# Substitutions in a minibinder against an Acidimicrobiia thioesterase

The site on this thioesterase posed a mixed chemical problem. It offered a β-strand whose backbone needed hydrogen-bond partners, lined with hydrophobic, polar and charged side chains. The 92-residue binder had to pair with that backbone while accommodating its varied surroundings.

Target sequence: MSNSPLAVYRASVLESWIDYNGHMNEGYYAVAFGDATDAYLIHAGFDDRYRIDIGGTFYTVETHIRYLRELQLGDPLLFRTTVLGVDAKKLHLFHSMVHETAGFEAATQEAFLLHVDMGVAKVTPMADDLLGSMESDRDAHSHHWPEGAGNSIRSLRSSQ

Starting binder: GYKEGSEYKEITMTDKDGNKVILEIYSRLRPFNDDGNWVFTVTIDKKIIDPDGKVKASTHQRMFFIDDDDDDDEYSFDYDNVEDFIESVLRN

Computed backbone of the complex, before any changes:
């Protein structure tokens, strides 16, 4: 079992993400982090079949982004994901956005999500297999949180 | 009932180390779905600028509060939940 954050998502800084100053626009950091969250959810078992068969989804209710360093067109990005907490209804993630070849951390995102049945607009338990997968990731990560993880969003950490 | 709308507020202060702290607070109330549920979004952009004019920190926080009838957590639309979020950002 790896004691490192998950590396389930990679991207390159796209031309459409660049402002006229030649740097990645702050809004696209949030887009890229959203893609990293989607990649983690798929990794854990939340795919199109789950959404069709179960009827649930994950709704992001809180995020905290730290912008640490500017990025330029074509920069290769590696996203490292840590599961900070999970229960039947809630998921707490931390993403680190790293410039893959230069090795620096460009930004981080802490994110808090609720499993929701959109048909009734209510927070509902996720399926047991999905929960088990996320609990396994949380347990694997519990002793090796990256610096700064868990400092921005208080919910699951305070309840455990 | 609720009316869709948005607000912006900027707060500038100096911390104990002489850094300039700028908070840009955006809020928006909008329909969440067609069943009469609403969502209130608070976004806070924070910059900390040292006395030399260099940016020490830049963060973006976003929180959603959903108005539903069965509210038992901190993400429901309740003025106390919104106030707690804003105060936590102000405390750093």

All structures and outcomes here were computed, and none was measured at the bench. Each step altered the incumbent, the best binder so far, and was compared with it.

At the start, Ser58, His60, Arg62 and Phe64 of the binder's fourth strand paired with target Tyr67, Ile65, Thr63 and Val61, respectively.

## Step 1: Y75I

Summary for Y75I: a neutral change in predicted binding. In a binder loop, Tyr75 had packed against target Val61 and Phe112 and hydrogen-bonded to Glu62. Isoleucine rested against target Leu114 instead, a hydrophobic contact that perhaps offset the losses. The incumbent kept Tyr75.

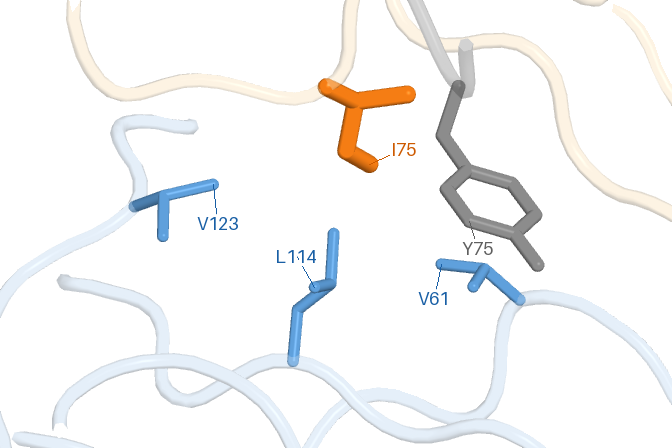
Y75I near target Val61, Leu114 and Val123, with the old binder overlaid on the new pose (old side chain gray, new orange, target blue). In every panel, a dashed line is a polar contact in that particular model; the text counts only contacts that most of the models share.

## Step 2: I66V and F85Y

Here I66V with F85Y lowered predicted binding. Binder loop residue Ile66 had leaned on target Tyr59, while helical Phe85 only grazed target Glu62. One substitution removed a carbon and the other added a hydroxyl, but no reliable pose emerged to show which mattered.

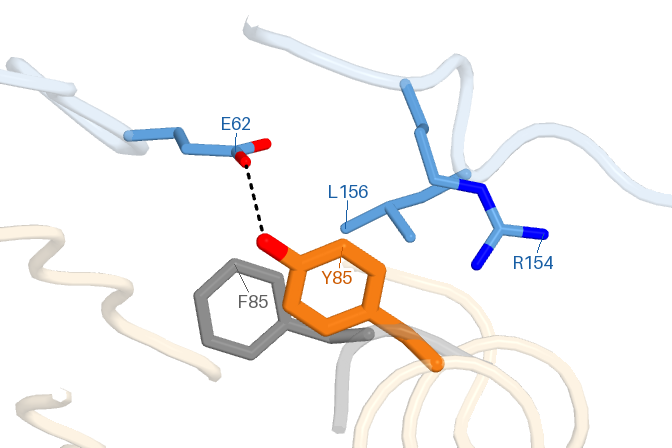
F85Y near target Glu62, Arg154 and Leu156.

## Step 3: K47Y and F64Y

The short version for K47Y with F64Y: worse predicted binding. Lys47, on the binder's third strand, had formed a salt bridge with target Glu26, which neutral tyrosine could not preserve. Binder Phe64 had nestled against target Tyr59, Thr60 and Val61. The variant's placement was uncertain, leaving the cause unresolved.

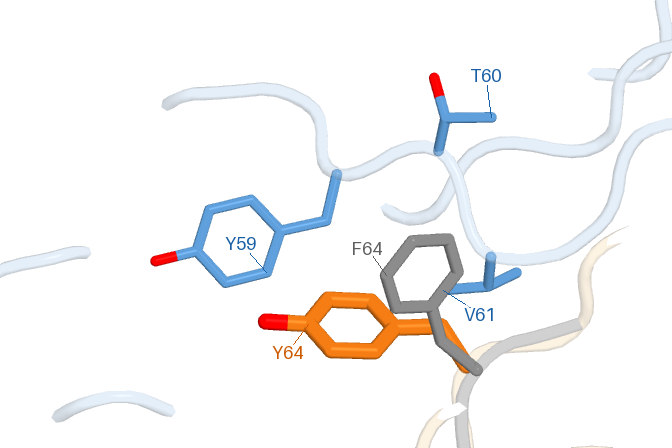
F64Y beside target Tyr59, Thr60 and Val61.

## Step 4: D68R and E74D

As a variant of the incumbent, D68R with E74D was a weaker predicted binder. These binder loop positions had only brushed target Ala121 and Arg154, respectively. Reversing one charge and shortening the other side chain left no dependable pose, which such faint contacts did not explain.

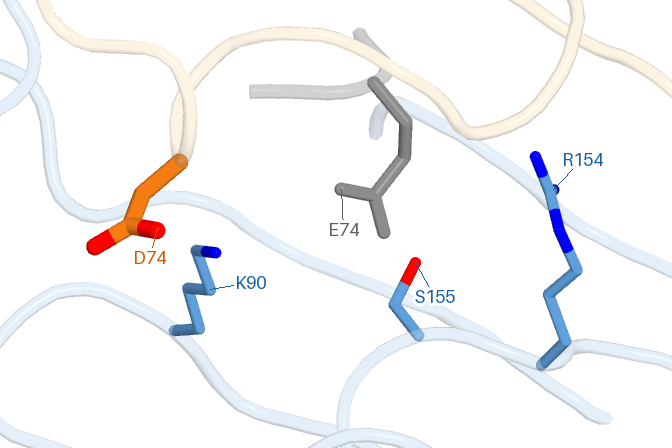
E74D, overlaid on the earlier pose, near target Lys90, Arg154 and Ser155.

## Step 5: F64Y and D84T

When F64Y and D84T went into the binder, predicted affinity fell, again without a trustworthy pose. Helical Asp84 had scarcely reached target Arg154. Both variants carrying F64Y had now lost, suggesting that a hydroxyl fitted poorly against target Tyr59 through Val61, although it was never tested alone.

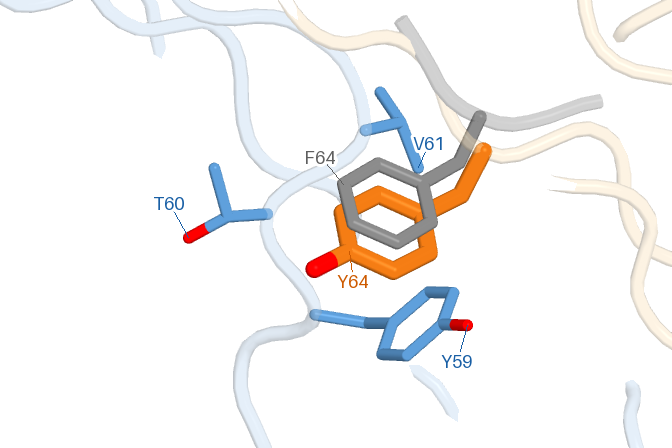
F64Y with target Tyr59, Thr60 and Val61.

## Step 6: D35H

With D35H, the binder was predicted to hold the target more firmly. Loop residue Asp35 had hardly touched target Gly119, whereas histidine hydrogen-bonded to its backbone. Unlike a carboxylate, imidazole can donate a hydrogen bond, which plausibly explained the gain. Elsewhere, binder Glu74 met target Arg157, and binder Phe64 left target Tyr59. His35 was carried forward.

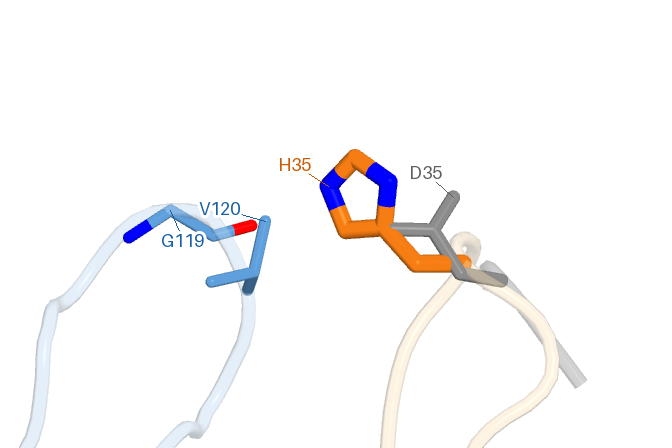
D35H beside target Gly119 and Val120.

## Step 7: N37Q and E74I

Summary for N37Q with E74I: a predicted improvement. Both binder loop positions ended up peripheral. Gln37 skimmed target Ala121, much as asparagine had, and Ile74 gave up a salt bridge to target Arg157, merely grazing Arg154. Binder His35, however, now packed against target Val120, so the benefit may have been indirect. Both substitutions were kept.

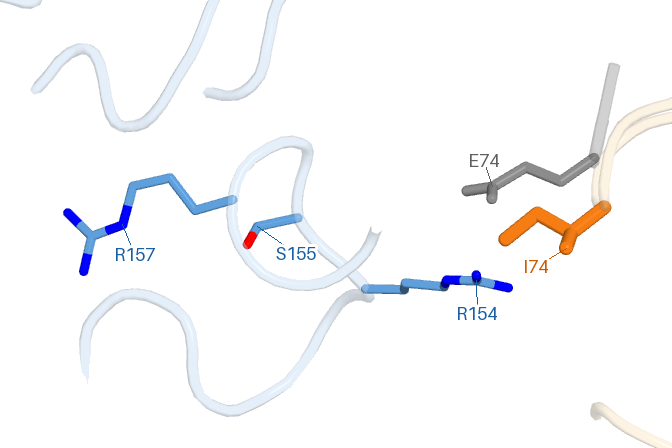
E74I near target Arg154, Ser155 and Arg157.

## Step 8: Q37M and D73F

Here Q37M with D73F reduced predicted binding. Binder Met37 remained marginal at target Ala121, while Phe73 gave a previously unengaged loop position a contact with target Val123. Binder Gln61 also gained a hydrogen bond to target Glu62. Those gains apparently did not repay the losses: binder His35 left target Val120, and binder Tyr75 lost its Val61 packing and Glu62 hydrogen bond.

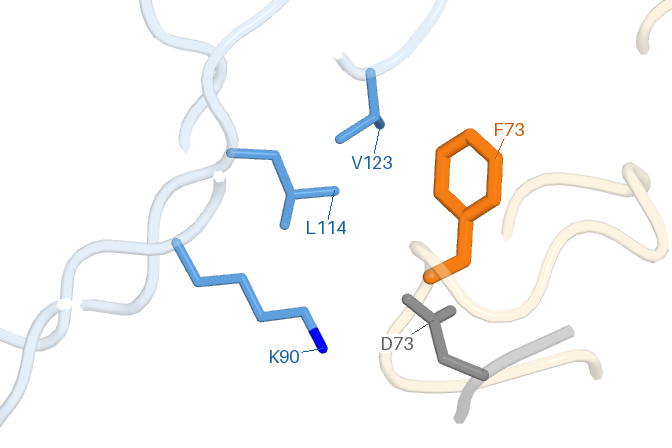
D73F near target Lys90, Leu114 and Val123.

## Step 9: K47Y and I66L

The short version for K47Y with I66L: much better predicted binding. Binder Tyr47 surrendered the salt bridge to target Glu26, barely reaching it, and Leu66 made no lasting contact where isoleucine had brushed target Val61.

The larger change was in the pose. The strand pairing slid by one residue, so binder Ala57 and Thr59 now paired with target Tyr67 and Ile65, and Thr59 also hydrogen-bonded to Tyr67. Because side chains alternate between a strand's faces, such a shift changes their partners. This new register probably supplied the gain, though neither substitution could be credited alone. Both entered the incumbent.

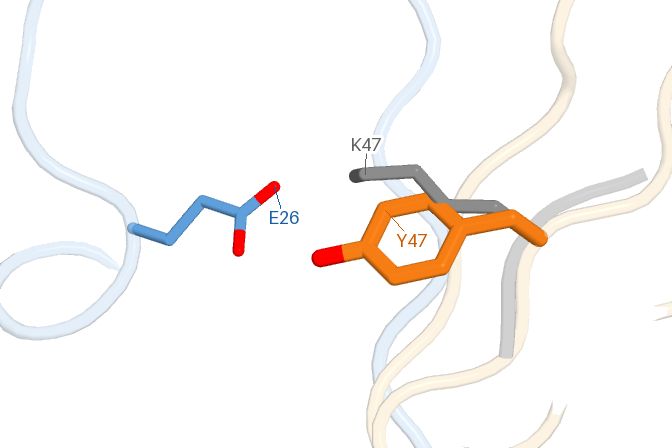
K47Y beside target Glu26.

## Step 10: N33D and Y75F

As a variant of the incumbent, N33D with Y75F was a far weaker predicted binder, with no credible pose. Asp33 put a charge on a binder loop that had grazed target Tyr59 and Ala121. Phe75 lacked the hydroxyl for bonding to target Glu62. Since isoleucine had been tolerated there in the earlier pose, that loss was not necessarily the cause.

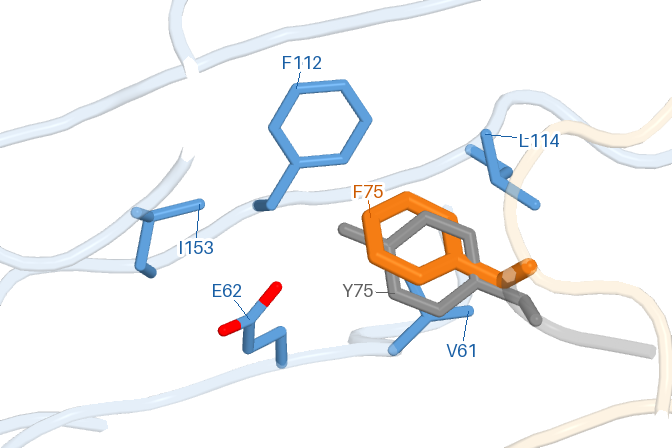
Y75F among target Val61, Glu62, Phe112, Leu114 and Ile153.

## Step 11: T59S and F65Y

When T59S and F65Y entered the binder's pairing strand, predicted affinity dropped. Ser59 kept the backbone pairing with target Ile65 and the packing against Tyr67, but lost the hydrogen bond to Tyr67. Threonine's methyl may have helped orient its hydroxyl. Binder Tyr65 sat against target Val61 as phenylalanine had, though its added polarity could also have cost something.

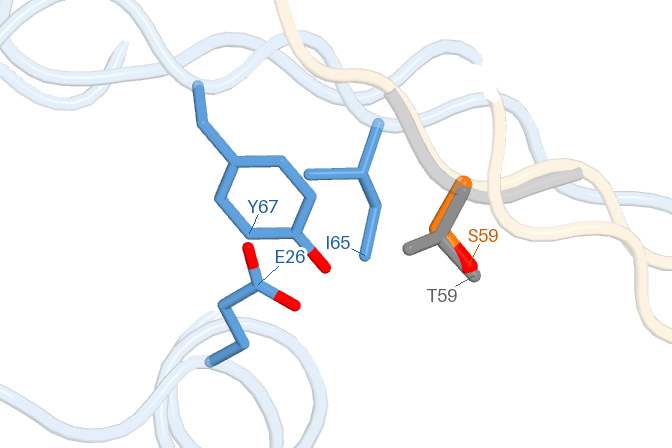
T59S near target Glu26, Ile65 and Tyr67.

## Step 12: M63S

With M63S, the binder was predicted to hold the target less firmly. On the pairing strand, serine preserved the backbone bond to target Val61 but lost methionine's packing against it. The pose moved, and binder His35 left target Val120. Backbone pairing alone seemed insufficient here without a nonpolar side chain to cover the valine.

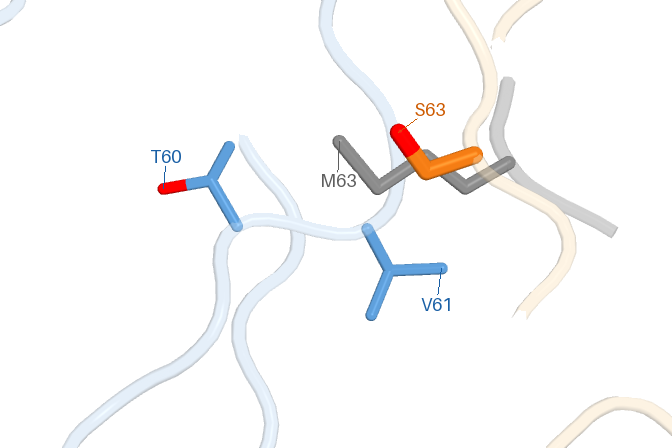
M63S beside target Thr60 and Val61.

## Step 13: F32M and Y47H

Summary for F32M with Y47H: a large predicted setback. In its binder loop, Met32 retained phenylalanine's contact with target Tyr59 and added Ala121, while His47 lost even the faint touch on target Glu26. The strand slipped back toward its original register, with binder Ser58 replacing Ala57 opposite target Tyr67. That slip was the likeliest cause.

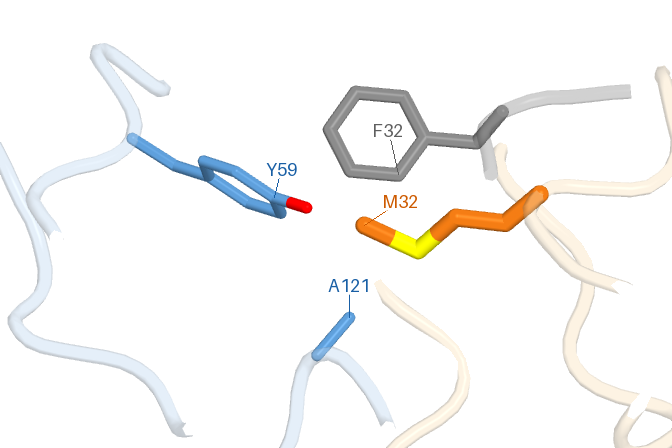
F32M near target Tyr59 and Ala121.

## Step 14: H35D and Y47K

Here H35D with Y47K sharply lowered predicted binding. Binder Asp35 lost histidine's hydrogen bond to target Gly119 and its packing against Val120 and Ala121. Binder Lys47 restored the salt bridge to target Glu26, but the old register returned despite Leu66. Both replacements of Tyr47 had accompanied this slip, suggesting that tyrosine favored the newer pairing despite its minimal contact.

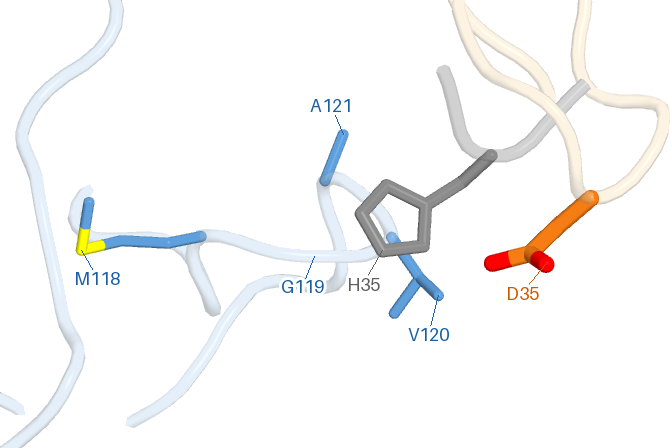
H35D beside target Met118, Gly119, Val120 and Ala121.

## Step 15: S58T and Q61S

The short version for S58T with Q61S: binding was predicted to weaken. On the pairing strand, Thr58 added target His64 to serine's contact with Arg66, and Ser61 kept the backbone bond to target Thr63. Yet the pose shifted, and binder Tyr75 lost its hold on target Glu62 and Phe112, which may have outweighed the extra packing.

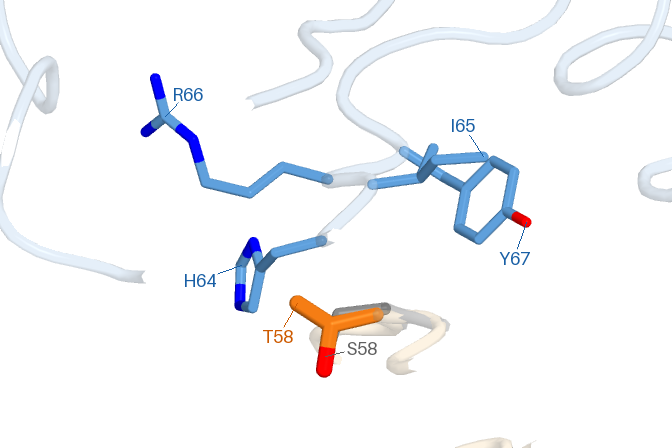
S58T near target His64, Ile65, Arg66 and Tyr67.

## The final design

The best design came from step 9. It carried D35H, N37Q, K47Y, I66L and E74I, and was predicted to bind far better than the start, with a confidently modelled interface.

Final binder: GYKEGSEYKEITMTDKDGNKVILEIYSRLRPFNDHGQWVFTVTIDKYIIDPDGKVKASTHQRMFFLDDDDDDDIYSFDYDNVEDFIESVLRN

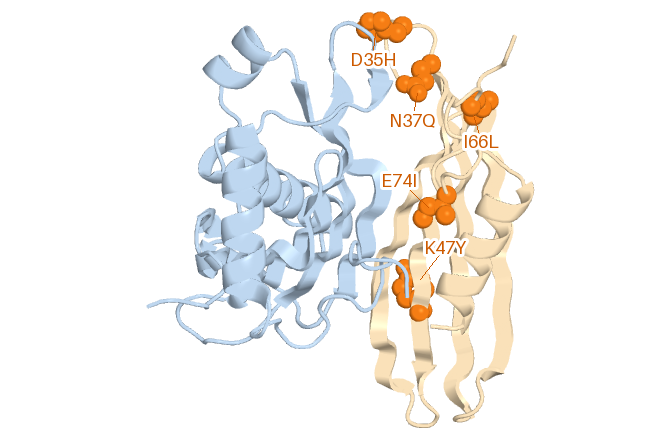
The final complex, with the target pale blue, the binder pale orange and the substituted side chains as orange spheres.

## What this target wants from a binder

The predictions favored a strand pairing binder Ala57, Thr59, Gln61 and Met63 with target Tyr67, Ile65, Thr63 and Val61. Along it, they favored a sizeable nonpolar side chain at 63 and, less certainly, threonine at 59 and tyrosine at neighboring strand position 47.

In the binder's loops, histidine at 35 suited the target's Gly119 backbone. Aromatic Phe32 covered target Tyr59, and Tyr75 spanned target Val61, Glu62 and Phe112. Binder Arg62 and Asp69 supplied salt bridges to target Glu62 and Lys122.

The predictions argued against serine at binder position 63, aspartate at 35, and adding peripheral packing or restoring a salt bridge at the expense of the strand register and its flanking loop contacts.